# Side-chain changes in a minibinder against a DUF4314 domain-containing protein

The target was a DUF4314 domain-containing protein from Bacillota.

Target sequence: MTQERIEAMRRRYPPGTEVMLNSMEGESHMPPGLKGKVDMVDDAGQIHVNWENGSSLALVPGVDSFHITDLPRAERPKQQPSR

Starting binder sequence: MRRHIISLLRYIRYFRETGTFSPDVIRGIYRLLGEMGVSEEAVRTMSDEELYRFLERIYRELMA

Predicted starting complex, target first:
């Protein structure tokens, strides 16, 4: 993975970005809909996430299916009650 | 387990290309090993090369 692609990934997934897992094949502890917050993108090109279930499993773009849930489009309001 | 193989291979490739692990990569490796049940204490004293050999061994065991 080139340095330019890693820098682009860091801009797309800065620390604190909220993501939701769509699917992660072969990982029974990582259900669809699991939420997490990006910790960092490392120099090897993996997106490290602190998942709500306590997992630290990293995301690999193009392998894992996920999406950003904290998008700055239309300044989505925060949900008032949190658990 | 197959998911961990992908991550391992990326760290192995990183070391083969650069000869070292950057601080961000070291942090990532520790997070990966924690998910696999390997404590940071077990590998904390390893040099970059020793850690690379450890990751390569795990990769080969998972591929077997």
């Amino acid at each position: 993975m080139t340095q330019e692609r890693i820098e682009a990934m860091r801009r797309r997934y800065p620390p604190g970005t909220e993501v939701m897992l769509n699917s992660m094949e072969g990982e029974s502890h990582m259900p669809p809909g699991l939420k997490g917050k990006v910790d960092m993108v490392d120099d090897a090109g993996q997106i490290h996430v602190n998942w709500e279930n306590g997992s630290s499993l990293a995301l690999v773009p193009g392998v894992d299916s996920f999406h950003i849930t904290d998008l700055p489009r239309a300044e989505r309001p925060k949900q008032q009650p949190s658990r | 387990m197959r998911r961990h193989i992908i991550s391992l291979l990326r760290y192995i490739r990183y070391f083969r290309e650069t000869g070292t692990f950057s601080p961000d990569v070291i942090r990532g490796i520790y997070r990966l090993l924690g998910e696999m049940g390997v404590s940071e204490e077990a590998v904390r004293t390893m040099s970059d090369e020793e850690l690379y050999r450890f990751l390569e061994r795990i990769y080969r065991e998972l591929m077997a």

All structures and binding effects described here were predicted by a model, and experiments might show otherwise.

## Glutamate in place of Asp24, alanine in place of Gly28

The first candidate put glutamate in place of Asp24 and alanine in place of Gly28, both in the binder's second helix, and was predicted to be very harmful. Asp24 had formed a salt bridge with target Arg10 while lying close to the like charge of target Asp43. Gly28 had only grazed target Met40, Asp42 and His48. The candidate could not be placed reliably on the target. Larger side chains may have crowded this face of the helix, but neither change could be blamed alone. The starting sequence remained the working design.

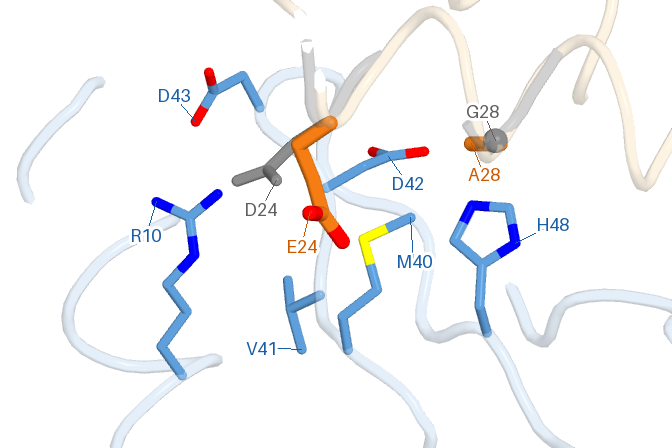
Glutamate in place of Asp24 and alanine in place of Gly28, laid onto the earlier pose, with old side chains gray, new ones orange, and target residues including Arg10, Met40, Asp42, Asp43 and His48 blue. Only one of the repeated predictions is pictured each time, with dashes for its possible hydrogen bonds; only those that persist from model to model count as bonds in the text.

## Serine in place of Asp24

Serine in place of Asp24 was predicted to be helpful. The salt bridge to target Arg10 became a hydrogen bond, contact with target Asp42 persisted, and the serine hydrogen-bonded to both the side chain and the backbone of target Asp43. Nearby, binder Ser22 settled against target Asp43 and binder Val25 against target Ala44. A small, neutral hydroxyl probably suited this acidic patch because it could donate a hydrogen bond where a carboxylate met repulsion. Ser24 entered the working design.

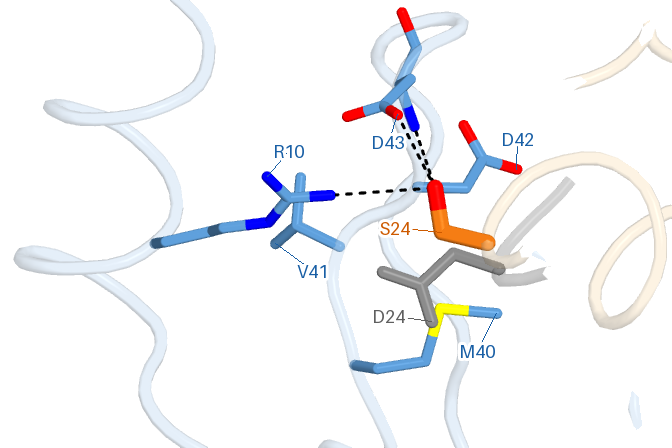
Serine in place of Asp24, beside target Arg10, Asp42 and Asp43.

## Tyrosine in place of Arg27

Further along the second helix, tyrosine in place of Arg27 was predicted to be harmless, with no clear gain. Arginine had made a salt bridge with target Asp39 and rested on target Met40. Tyrosine lay against both and hydrogen-bonded to Asp39, which suggested that a positive charge was dispensable if the side chain still offered packing and a polar tip. The working design kept Arg27.

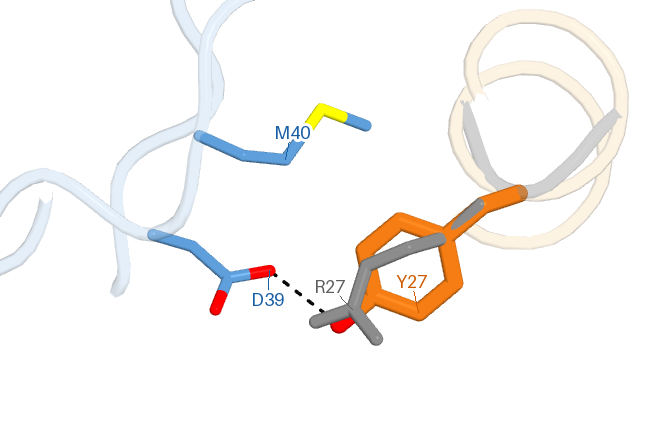
Tyrosine in place of Arg27, with target Asp39 and Met40.

## Proline in place of Arg27

A candidate with proline in place of Arg27 was predicted to be severely harmful. No dependable binding arrangement emerged, and the change was dropped. Proline lacks the reach that had let arginine engage target Asp39 and Met40. It also has no backbone amide hydrogen, so it may have distorted the second helix.

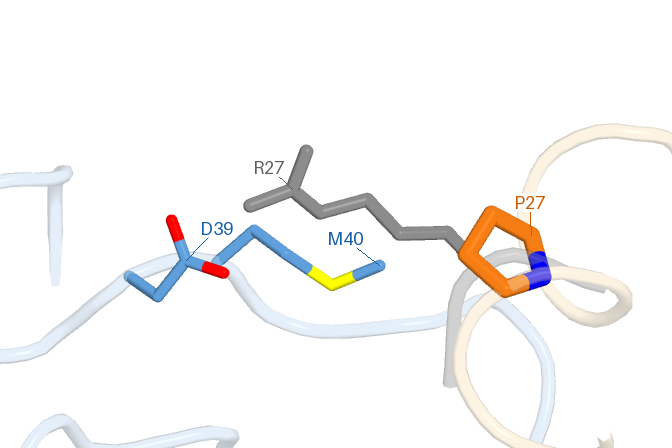
Proline in place of Arg27, near target Asp39 and Met40.

## Tyrosine in place of Ser7, leucine in place of Glu35

Together, tyrosine in place of Ser7 in the first helix and leucine in place of Glu35 in the second were predicted to be helpful. Ser7 had offered only a hydrogen bond to target Gln46. The tyrosine spread across target Gln46, Leu57, Ala58 and Val60 and hydrogen-bonded to the backbone of Ala58. Leu35 gave up the glutamate's hydrogen bonds to target Ser55 and Ser56, retaining contact with target Leu57.

Covering a largely nonpolar patch with an aromatic ring was a plausible source of the gain, although this candidate could not separate the two changes. Both were carried forward.

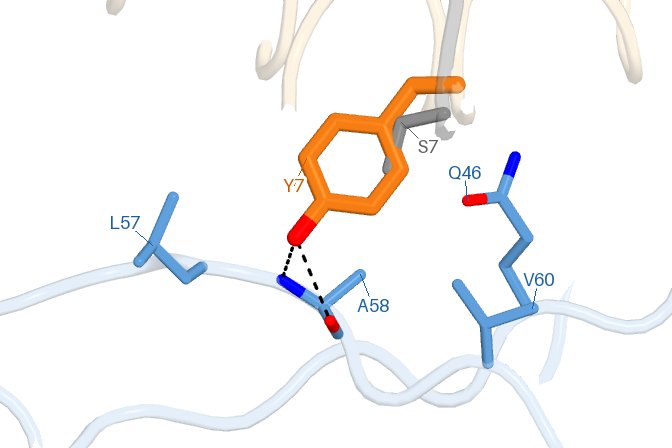
Tyrosine in place of Ser7, among target Gln46, Leu57, Ala58 and Val60.

## Arginine in place of Tyr14, glutamate in place of Arg31

Pairing arginine in place of Tyr14 with glutamate in place of Arg31 was predicted to be very harmful. In the first helix, Tyr14 had leaned on target Asp43 and Ala44, whereas arginine hydrogen-bonded to target Gln3 and the Asp43 backbone. In the second helix, Arg31 had made a salt bridge with target Asp39 and hydrogen bonds to target His48, Asn50 and the backbones of Val49 and Ser56. Glutamate kept only a bond to His48.

The binder shifted, and its Tyr7, Tyr11 and Ser24 also lost contacts. A negative charge near target Asp39 may have been unfavorable, but losing the Tyr14 ring could also have mattered. Neither change was kept.

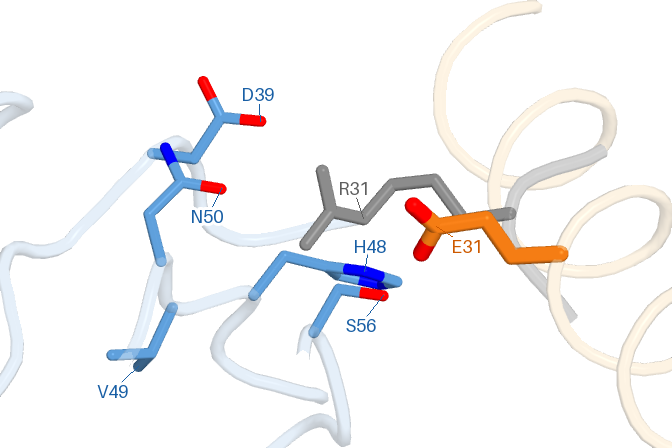
Glutamate in place of Arg31, with target Asp39, His48, Val49, Asn50 and Ser56.

## Asparagine in place of Arg3

Near the start of the first helix, asparagine in place of Arg3 was predicted to be harmful. Arginine had stretched along target Met24, Glu27 and Leu57 and formed a salt bridge with target Asp64. Asparagine still touched Met24 and bonded through its backbone to Glu27, but made only a hydrogen bond to Asp64. Binder Ser24 also lost its bond to target Arg10. This acidic region appeared to favor a long, positive side chain, and Arg3 stayed.

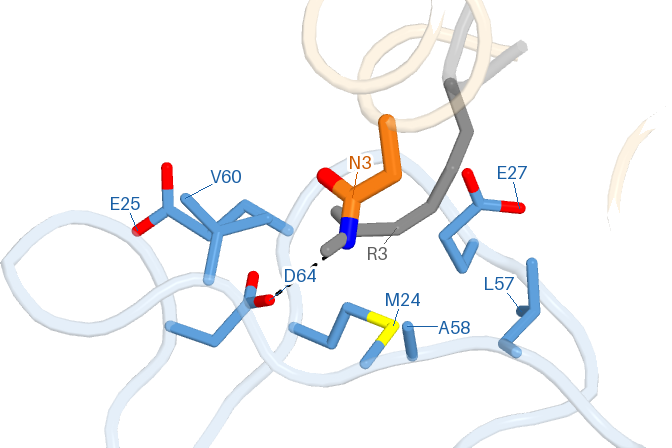
Asparagine in place of Arg3, near target Met24, Glu27, Leu57 and Asp64.

## Methionine in place of Arg10, tyrosine in place of Arg31

The next candidate combined methionine in place of the binder's Arg10 with tyrosine in place of Arg31, and the pair was predicted to be helpful. Binder Arg10, in the first helix, had rested on target Gln46 and Val60. Methionine kept those contacts and added target Gly45, while neighboring binder Tyr11 gained packing against Gln46. Tyr31 exchanged the arginine's wide polar network for a hydrogen bond to target Asp39 and continued contact with target His48.

Closer nonpolar packing might have outweighed the lost polar bonds, though the share of each change was unresolved. Both joined the working design.

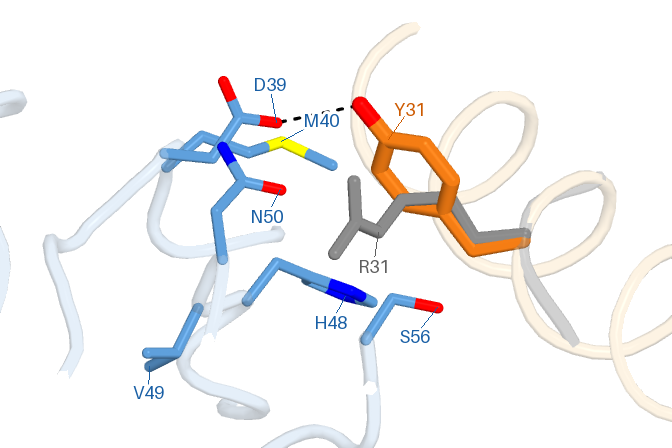
Tyrosine in place of Arg31, with target Asp39, Met40, His48 and Ser56.

## Glutamate in place of Leu35

Restoring glutamate in place of Leu35 was predicted to be harmless, leaving the design about level. Leucine had touched only target Leu57. Glutamate did so too and added hydrogen bonds to the side chain and backbone of target Ser56, whose value may have been offset by the cost of drawing a carboxylate out of water. This indifference pointed to Tyr7 as the likelier source of the gain when positions 7 and 35 changed together. Leu35 was retained.

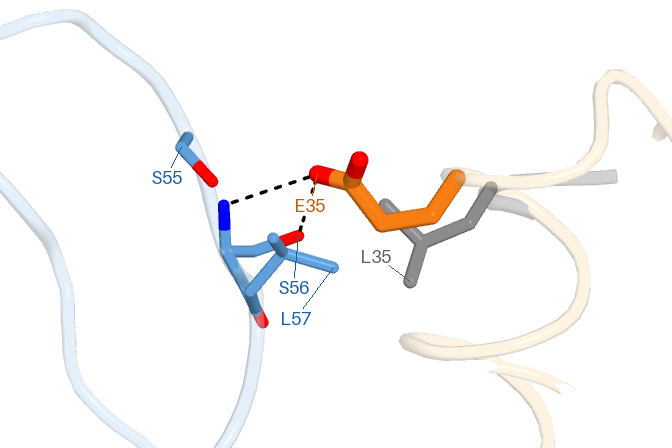
Glutamate in place of Leu35, alongside target Ser55, Ser56 and Leu57.

## Arginine in place of Met10

Another reversal, arginine in place of Met10, was predicted to be harmful. Methionine had covered target Gly45, Gln46 and Val60, while arginine met only Gln46. Binder Ile6 gained contact with Val60, but binder Tyr11 lost its packing on Gln46. Because position 10 changed alone, the result supported a contribution from methionine itself, probably because an uncharged, flexible chain fitted this surface better than one ending in a strongly hydrated charge. Met10 stayed.

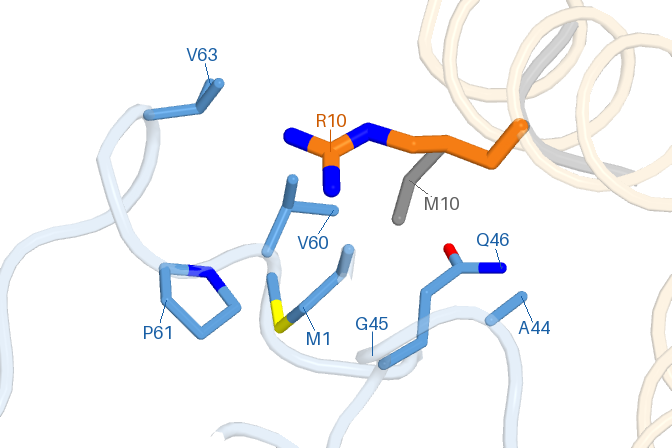
Arginine in place of Met10, near target Gly45, Gln46 and Val60.

## Histidine in place of Tyr31

Histidine in place of Tyr31 was predicted to be helpful. Tyrosine had hydrogen-bonded to target Asp39 and lain against target His48. Histidine took a different partner, resting on target Ser56 and hydrogen-bonding to both its backbone and its side chain. The compact imidazole ring can donate and accept hydrogen bonds, which may have matched this target loop particularly well. His31 became part of the working design.

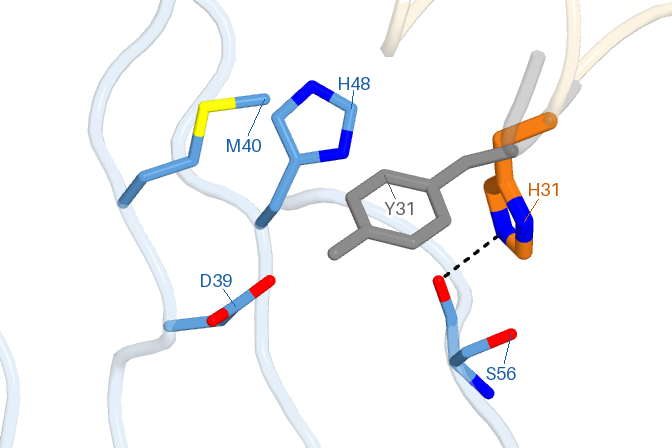
Histidine in place of Tyr31, with target Asp39, Met40, His48 and Ser56.

## Valine in place of Tyr7

With valine in place of Tyr7, the predicted effect was very harmful. Tyrosine had covered target Gln46, Ala58 and Val60, bonding through its own backbone to Gln46 and also to the backbone of Ala58. The candidate had no trustworthy placement from which to read new contacts. Valine was probably too short to span the patch, and its branched side chain is also less suited to a helix. Tyr7 was kept.

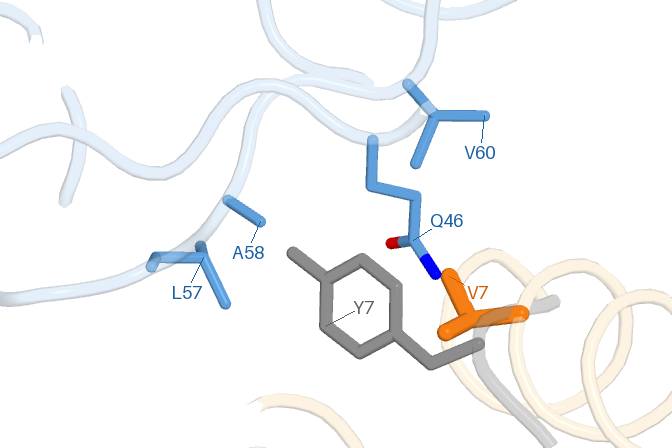
Valine in place of Tyr7, near target Gln46, Leu57, Ala58 and Val60.

## Arginine in place of Met10, leucine in place of Ile58

Arginine in place of Met10, now accompanied by leucine in place of Ile58, was predicted to be harmful. Arginine reached target Gln46 and Val60 but lost target Gly45, and the backbone of binder Tyr7 no longer bonded to Gln46. Binder position 58, in the third helix, made no lasting contact with the target as either residue. The result agreed with the earlier loss from arginine alone, although an effect of leucine within the binder could not be excluded. Both changes were discarded.

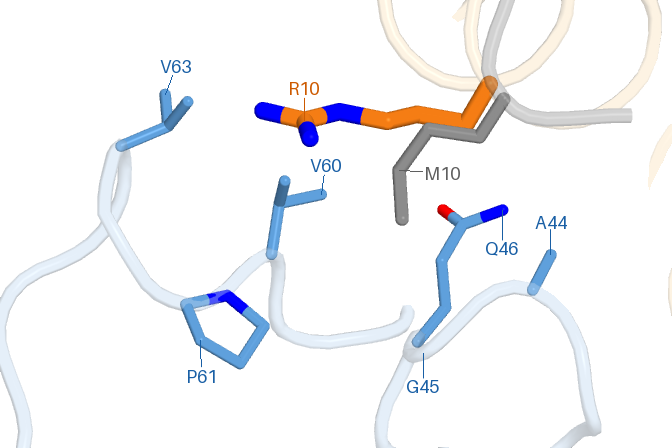
Arginine in place of Met10, with target Ala44, Gly45, Gln46 and Val60.

## Glutamate in place of Ser24

On its own, glutamate in place of Ser24 was predicted to be severely harmful. It preserved contact with target Asp42 but forfeited serine's hydrogen bonds to target Asp43 and brought a negative charge close to that residue. Repulsion and lost bonding together offered a likely explanation, consistent with serine's earlier advantage over aspartate. The working design kept Ser24.

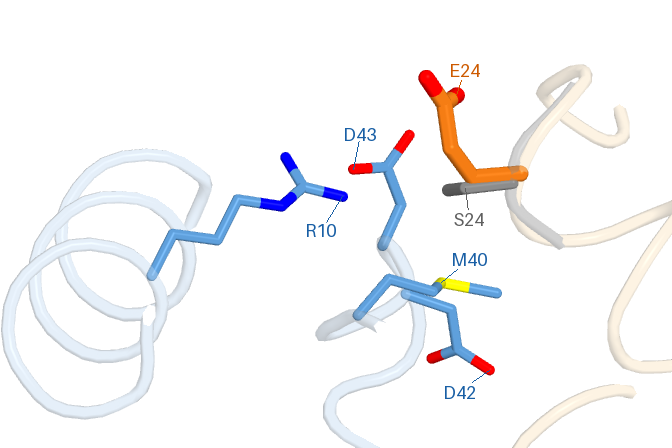
Glutamate in place of Ser24, beside target Arg10, Met40, Asp42 and Asp43.

## Glutamine in place of Arg3, phenylalanine in place of Leu35

The combination of glutamine in place of Arg3 and phenylalanine in place of Leu35 was predicted to be very harmful. In the working design, Arg3 formed salt bridges with target Glu27 and Asp64, bonded to the backbone of target Ala58, and lay against target Met24 and Leu57. Glutamine managed only contact with Met24 and a hydrogen bond to Asp64.

Phenylalanine pressed on target Leu57, which leucine had by now only brushed. Binder Tyr7 gained contacts too, but binder His31 lost its hydrogen bonds to target Ser56. Either the missing charge or the disturbance at His31 could have contributed, and neither change was adopted.

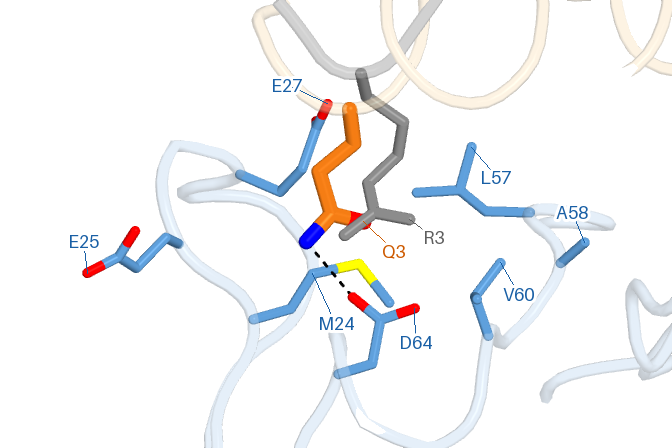
Glutamine in place of Arg3, among target Met24, Glu27, Leu57, Ala58 and Asp64.

## Lysine in place of Glu17, alanine in place of Ser24

Lysine in place of Glu17 together with alanine in place of Ser24 was predicted to be strongly harmful. Position 17, in the first helix, scarcely reached target Met1 with either side chain. Alanine still touched target Asp42 but lacked serine's hydrogen bonds to target Asp43. The contacts made the missing hydroxyl the likelier cause, though the charge reversal at position 17 was not tested separately. The working design was left unchanged.

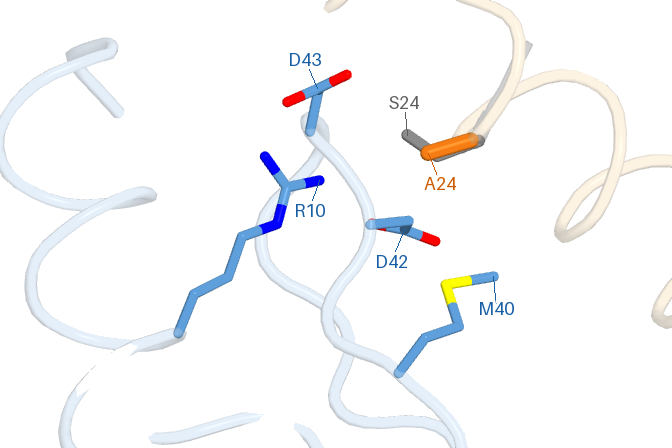
Alanine in place of Ser24, with target Arg10, Met40, Asp42 and Asp43.

## The resulting design

The best design overall carried tyrosine in place of Ser7, methionine in place of Arg10, serine in place of Asp24, histidine in place of Arg31 and leucine in place of Glu35. It was predicted to be far better than the starting binder, and its interface was modelled with confidence.

Final binder sequence: MRRHIIYLLMYIRYFRETGTFSPSVIRGIYHLLGLMGVSEEAVRTMSDEELYRFLERIYRELMA

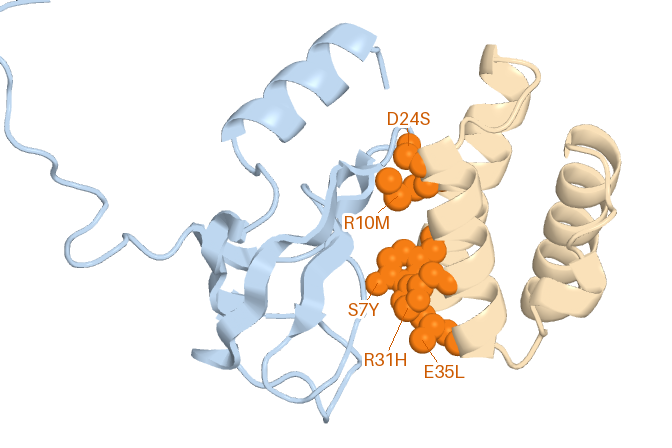
The whole final complex, with the target pale blue, the binder pale orange and the side chains that differ from the start as orange spheres.

## What this target wanted from a binder

On the binder's first helix, the predictions favored a long, positive side chain at position 3 for target Glu27 and Asp64, a tyrosine ring at position 7 across target Gln46, Ala58 and Val60, and nonpolar methionine at position 10 beside target Gly45. Binder Ile6, Tyr11, Tyr14, Ser22 and Val25 also lined the modelled interface, but none was changed alone, so their requirements remained open.

On the second helix, they favored a small hydrogen-bond donor at position 24 for target Asp43, and histidine over tyrosine at position 31 for target Ser56. Position 27 accepted arginine or tyrosine against target Asp39 and Met40, while position 35 accepted leucine or glutamate.

The predictions disfavored an acidic residue at position 24, proline at 27, valine at 7, arginine at 10 and a shorter, neutral amide at 3. Alanine at 24 and glutamate at 31 also looked best avoided, with less certainty, since each appeared only alongside another change.